The starting design is an antibody Fv directed against ketohydroxyglutarate aldolase from Cyanobacteriota. Its heavy chain sits against a target helix, while its light chain follows the neighboring strand into a short helical turn.

Target: MSKVNLSISVDENHMNKILEVADNLHSAGMNVQQVLDKLGILTGSCDLDKVETLSRVEGVSHVELSREYQLEPPESDIQ

Starting design: VH: QITLKESGPTLVKPTQTLTLTCTFSGFSVNTSGVRNSWIRQPPGKALEWLALILTGGAKVNNPSLKSRLTVTKDTSKNQVVLTMTNMDPVDTATYYCARYEGGIGFDYWGQGTLVTVSS VL: DIQMTQSPSSLSTSVGDRVTITCRASQGISDDLAWYQQKPGKAPKLLIYEASTLASGVASRFSGSGSGTDFTFTISSLQPEDVATYFCQQGFSTPYTFGQGTKLEIK

All structures and shifts in binding described here are computed, not measured. Numbering is sequential along each chain, and antibody residues are labeled heavy or light.

In CDR-H2, the backbone of heavy G56, G57 and A58 hydrogen-bonds to target D23, and heavy L54 rests against target L19 and D23. Heavy R35 forms a salt bridge with target D37. Light D31, D32 and F92 gather around target K38, while light T94 hydrogen-bonds along the strand from target Q33 to V35. Each variant is made from the running best and compared with it.

Heavy G57→D leaves predicted affinity about the same. The backbone hydrogen bonds from this CDR-H2 position to target D23 and H26 survive, and heavy T55 gains a bond to target D23. Because the position works through its main chain, it can apparently carry a side chain without benefit or cost. The change is not kept.

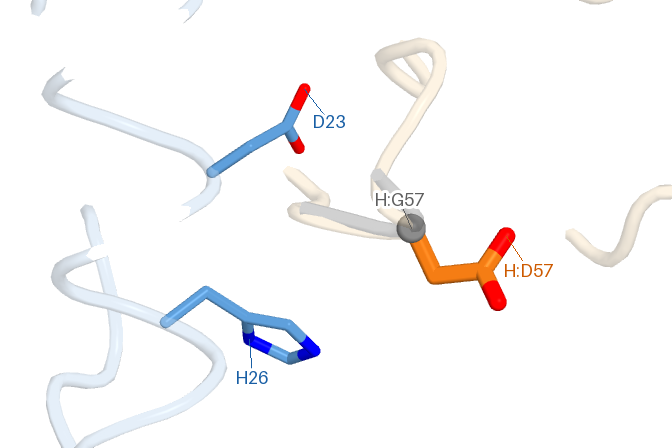
Heavy G57→D beside target D23 and H26, with the old side chain in gray, the new in orange and target residues in blue. The close-ups each come from a single predicted structure, whose polar contacts are dashed; only those that persist from model to model count as bonds in the text.

Heavy G56→N is expected to reduce affinity. The glycine offers a backbone hydrogen bond to target D23, whereas the asparagine variant cannot be placed reliably on the target. The loop may have little room for a side chain here.

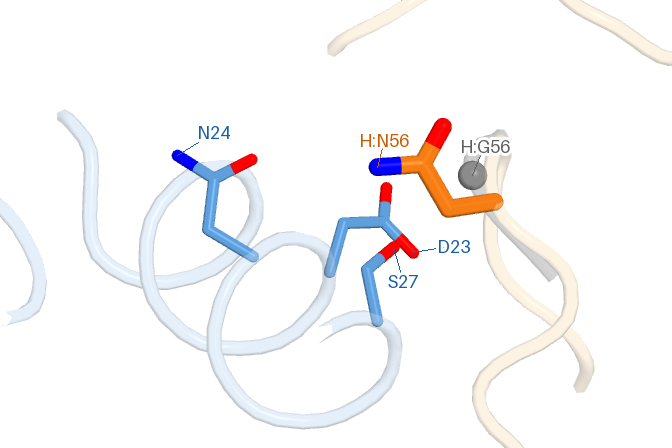
Heavy G56→N, with target D23, N24 and S27.

With light F92→D, predicted affinity decreases. The CDR-L3 phenylalanine lies against target K38 and L39, and no dependable binding geometry emerges for its replacement. Although aspartate could in principle pair with lysine, the result suggests that nonpolar surface matters more at this spot.

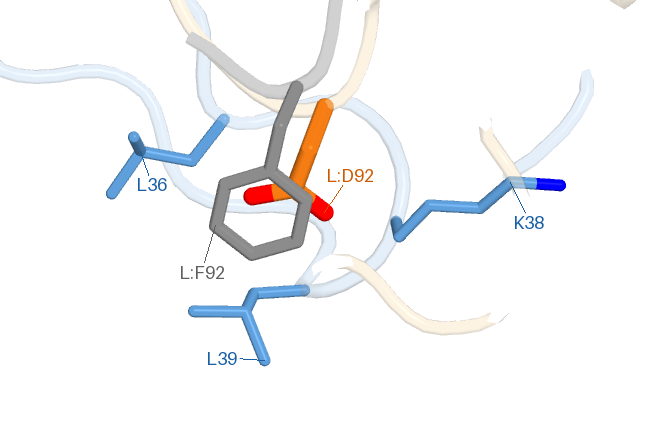
Light F92→D, with target L36, K38 and L39.

Light S30→I is expected to enhance affinity. In CDR-L1, serine only grazes target K38, but isoleucine settles against it. Light E50 also gains a salt bridge to that lysine, and light F92 reaches target L36. Lysine has a hydrocarbon stem beneath its charged tip, and accommodating both probably explains the gain. This variant becomes the running best.

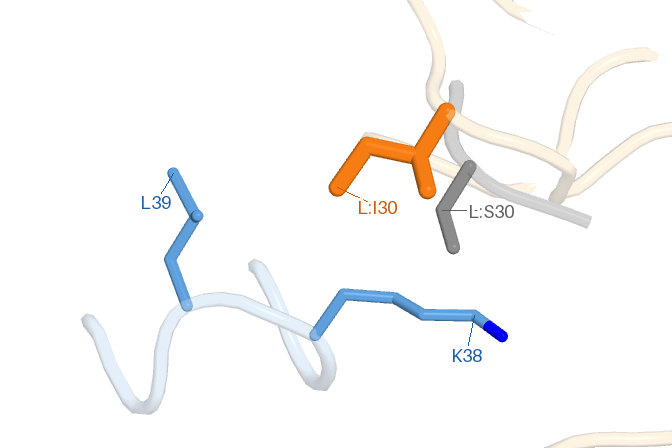
Light S30→I, with target K38 and L39.

Predicted affinity decreases with heavy A58→L. Alanine fits against target D23 and H26. Leucine keeps the backbone bond to target D23 and touches target A22, H26 and V32, but heavy G57 loses its bond to the aspartate. The extra bulk seems to disturb the loop more than the added contact repays.

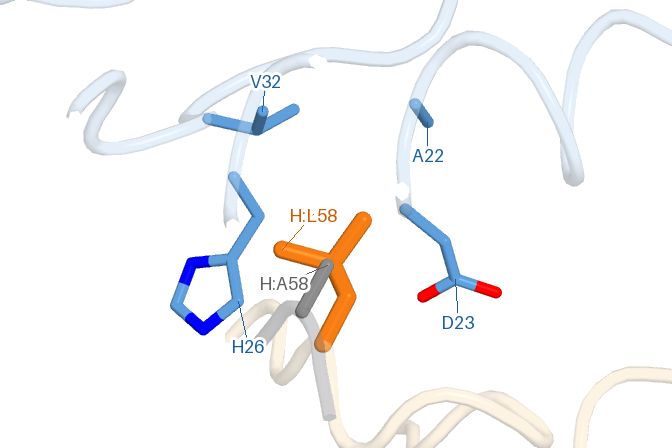
Heavy A58→L, with target A22, D23, H26 and V32.

Heavy L54→K is expected to reduce affinity sharply. Leucine covers target L19 and D23 on the helix, while the lysine variant has no trustworthy placement. A likely cause is the cost of putting a charge against target L19, even with acidic residues nearby.

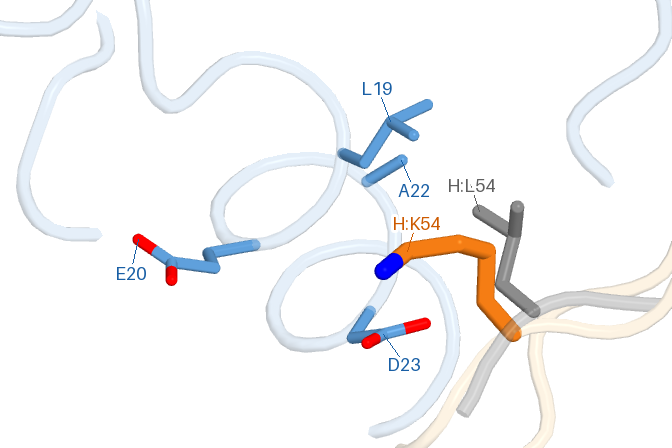
Heavy L54→K, with target L19, E20, A22 and D23.

For heavy R35→G, predicted affinity is essentially unchanged. CDR-H1 gives up its salt bridge to target D37 and its contact with target L19, but heavy Y100 steps in, hydrogen-bonding to the first and leaning on the second. That replacement may explain the tolerance, although heavy A58, light F92 and light T94 shed contacts and light D32 comes near the like charge of target D37. The running best retains arginine.

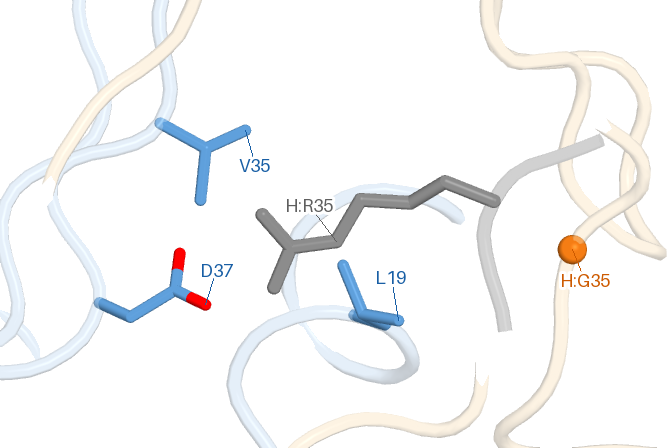
Heavy R35→G, with target L19, V35 and D37.

Light D32→V has little effect on predicted affinity. Valine lies against target K38 as aspartate does, though the salt bridge from light E50 to that lysine disappears. Neither that bridge nor a charge at this CDR-L1 position appears essential. The change is set aside.

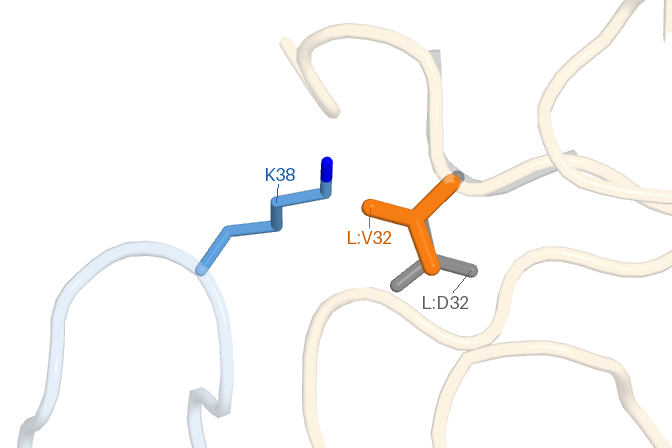
Light D32→V, with target K38.

With light D32→S, predicted affinity holds steady. Serine makes only glancing contact with target K38, so the closer fit of aspartate seems to contribute little. The running best stays as it is.

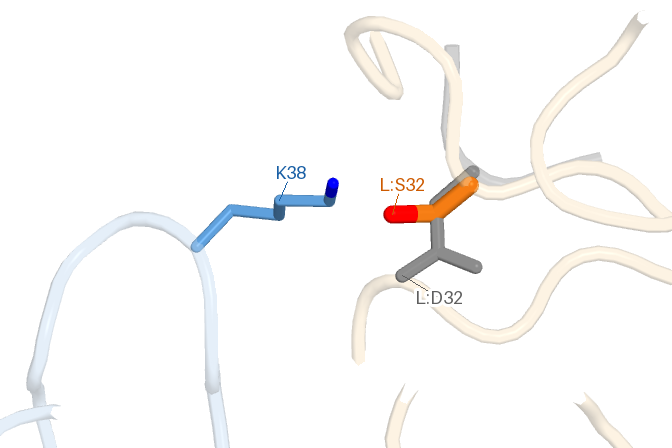
Light D32→S, with target K38.

Heavy G56→N, now in the presence of light I30, is expected to reduce affinity. This time the complex can be interpreted: asparagine keeps the backbone bond to target D23 and presses against that residue, but heavy G57 and A58 lose their backbone bonds to it. A side chain here appears to pull its neighbors out of alignment.

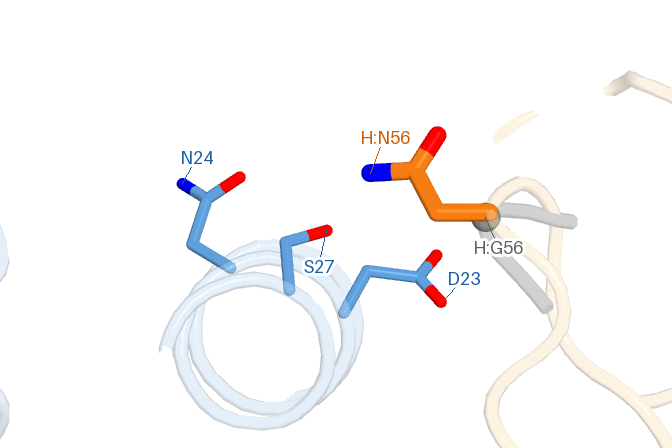
Heavy G56→N, shown with target D23, N24 and S27.

Light A55→Q leaves predicted affinity where it was. Neither residue at this CDR-L2 position makes lasting contact with the target, which fits a neutral result, and the change is not carried forward.

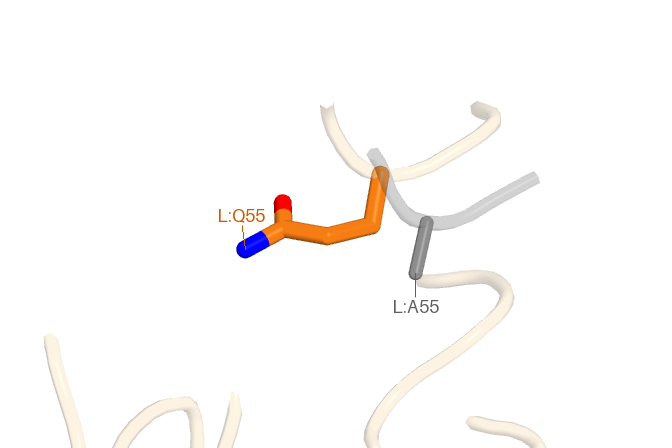
Light A55→Q, with no target residue near enough to draw.

With heavy A58→H, predicted affinity decreases. Histidine hydrogen-bonds to target H26 and contacts target H26 and V32, but both this position and heavy G57 lose their backbone bonds to target D23. As with leucine, a larger residue seems to gain its contacts at the expense of the loop's fit around the aspartate.

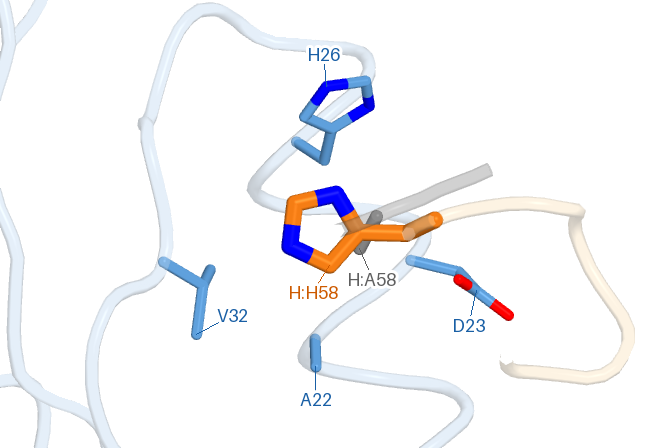
Heavy A58→H, with target A22, D23, H26 and V32.

Heavy G56→D is expected to reduce affinity. The backbone bond to target D23 remains, but the new carboxylate lies against that like-charged residue, and heavy G57 loses its bond to it. Repulsion may contribute, yet neutral asparagine is also unfavorable, so the shared cause is more likely the loss of glycine's small size or backbone freedom.

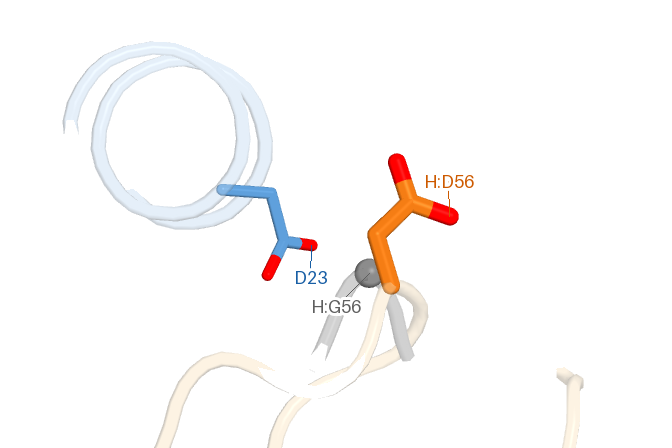
Heavy G56→D, with target D23.

Predicted affinity increases greatly with heavy T55→A. Threonine and alanine both merely brush target D23, so the contacts do not explain the gain. One possibility is that CDR-H2 takes up its binding shape more easily without a β-branched residue here. The change joins light I30 in the running best.

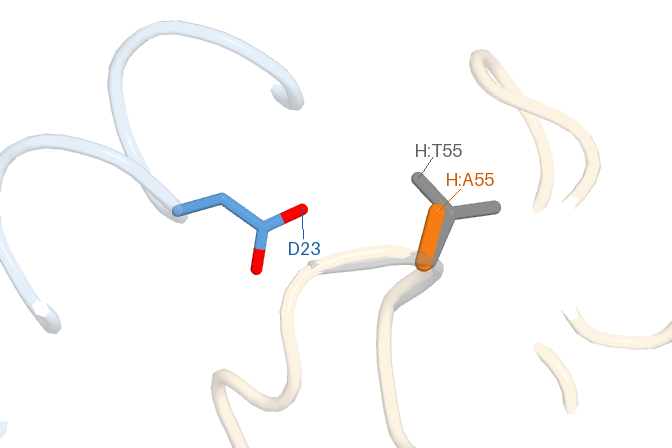
Heavy T55→A, with target D23.

Light T94→Y is expected to enhance affinity. Threonine's hydrogen bonds to the backbone of target Q33 and V35 are lost, while the main-chain bond to target Q34 persists and the tyrosine lies across target Q34 and V35. Elsewhere, target D23 loses its contact with heavy L54 and its bonds from heavy G57 and A58. Broader coverage of the strand apparently outweighs these losses, and the variant becomes the running best.

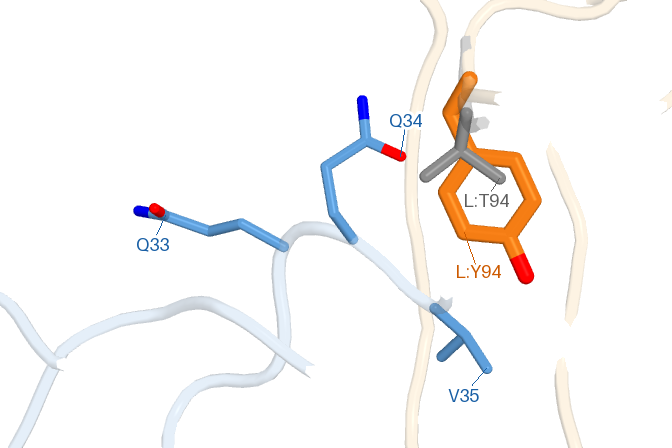
Light T94→Y, with target Q33, Q34 and V35.

Heavy A55→S makes no appreciable difference to predicted affinity. Serine hydrogen-bonds to target D23, which alanine scarcely reaches, and heavy L54, G57 and A58 regain their contacts with it. Such bonds may do little more than replace bonds to water. The result fits a preference for a small, unbranched residue, and alanine stays.

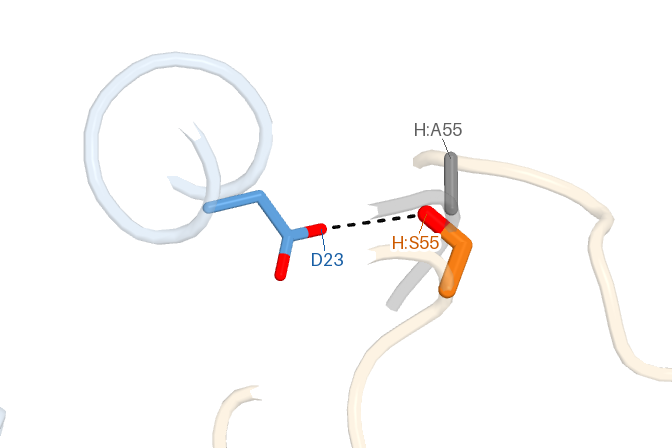
Heavy A55→S, with target D23.

With heavy L54→I, predicted affinity decreases steeply. Isoleucine still touches target L19 and adds target E20, but the antibody shifts on the target. The backbone bonds from heavy G56 to target D23 and from light Y94 to target Q34 vanish, as does the contact of heavy A58 with target H26. New contacts, including heavy L52 with target L19 and heavy K59 with target Q79, evidently do not compensate. Since the two side chains are isomers, this site seems to select for shape as well as hydrophobicity.

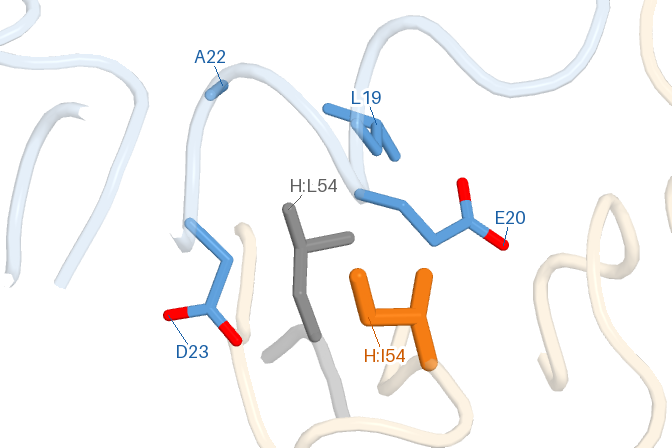
Heavy L54→I, with target L19, E20, A22 and D23.

Light D32→M leaves predicted affinity much the same. Methionine takes over aspartate's contact with target K38, while light F92 loses its own. Heavy S32 gains a hydrogen bond to target E20, and heavy L54 and A55 engage target D23. These rearrangements bring no apparent net benefit, and the change is not kept.

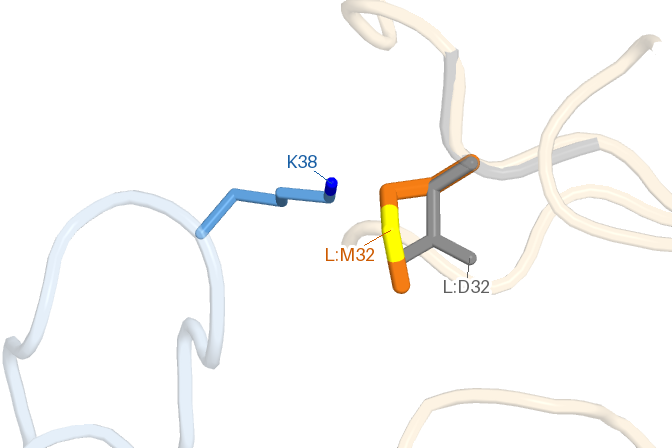
Light D32→M beside target K38, with the old binder laid onto the new pose.

The best design overall is light S30→I + heavy T55→A + light T94→Y. Its interface is modeled with confidence, and its predicted affinity is far higher than that of the start.

Final design: VH: QITLKESGPTLVKPTQTLTLTCTFSGFSVNTSGVRNSWIRQPPGKALEWLALILAGGAKVNNPSLKSRLTVTKDTSKNQVVLTMTNMDPVDTATYYCARYEGGIGFDYWGQGTLVTVSS VL: DIQMTQSPSSLSTSVGDRVTITCRASQGIIDDLAWYQQKPGKAPKLLIYEASTLASGVASRFSGSGSGTDFTFTISSLQPEDVATYFCQQGFSYPYTFGQGTKLEIK

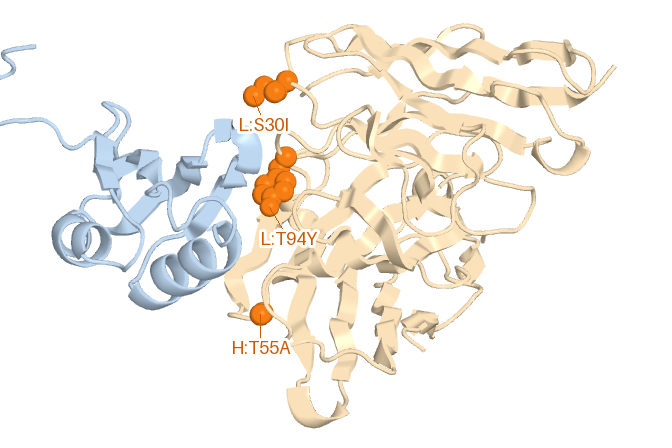
The whole final complex, with the target in pale blue, the binder in pale orange and side chains that differ from the start as orange spheres.

The predictions favor a binder that meets the target helix at L19, D23 and H26 with a compact CDR-H2: leucine at heavy 54, alanine or serine at heavy 55, glycine at heavy 56 with its backbone bonded to target D23, and alanine at heavy 58. On the light chain they favor larger nonpolar surfaces, with tyrosine at light 94 over target Q34 and V35, phenylalanine at light 92 against target K38 and L39, and isoleucine at light 30. Light D31 and E50 supply opposite charges for target K38. Light 32 accepts varied side chains, and heavy 35 and 57 each tolerate the one replacement tried.

The changes to avoid, by the same predictions, are lysine or isoleucine at heavy 54, added bulk at heavy 56 or 58, threonine at heavy 55, and an acid in place of the ring at light 92. Against this helix, extra contacts seem to count for less than a loop whose shape already fits.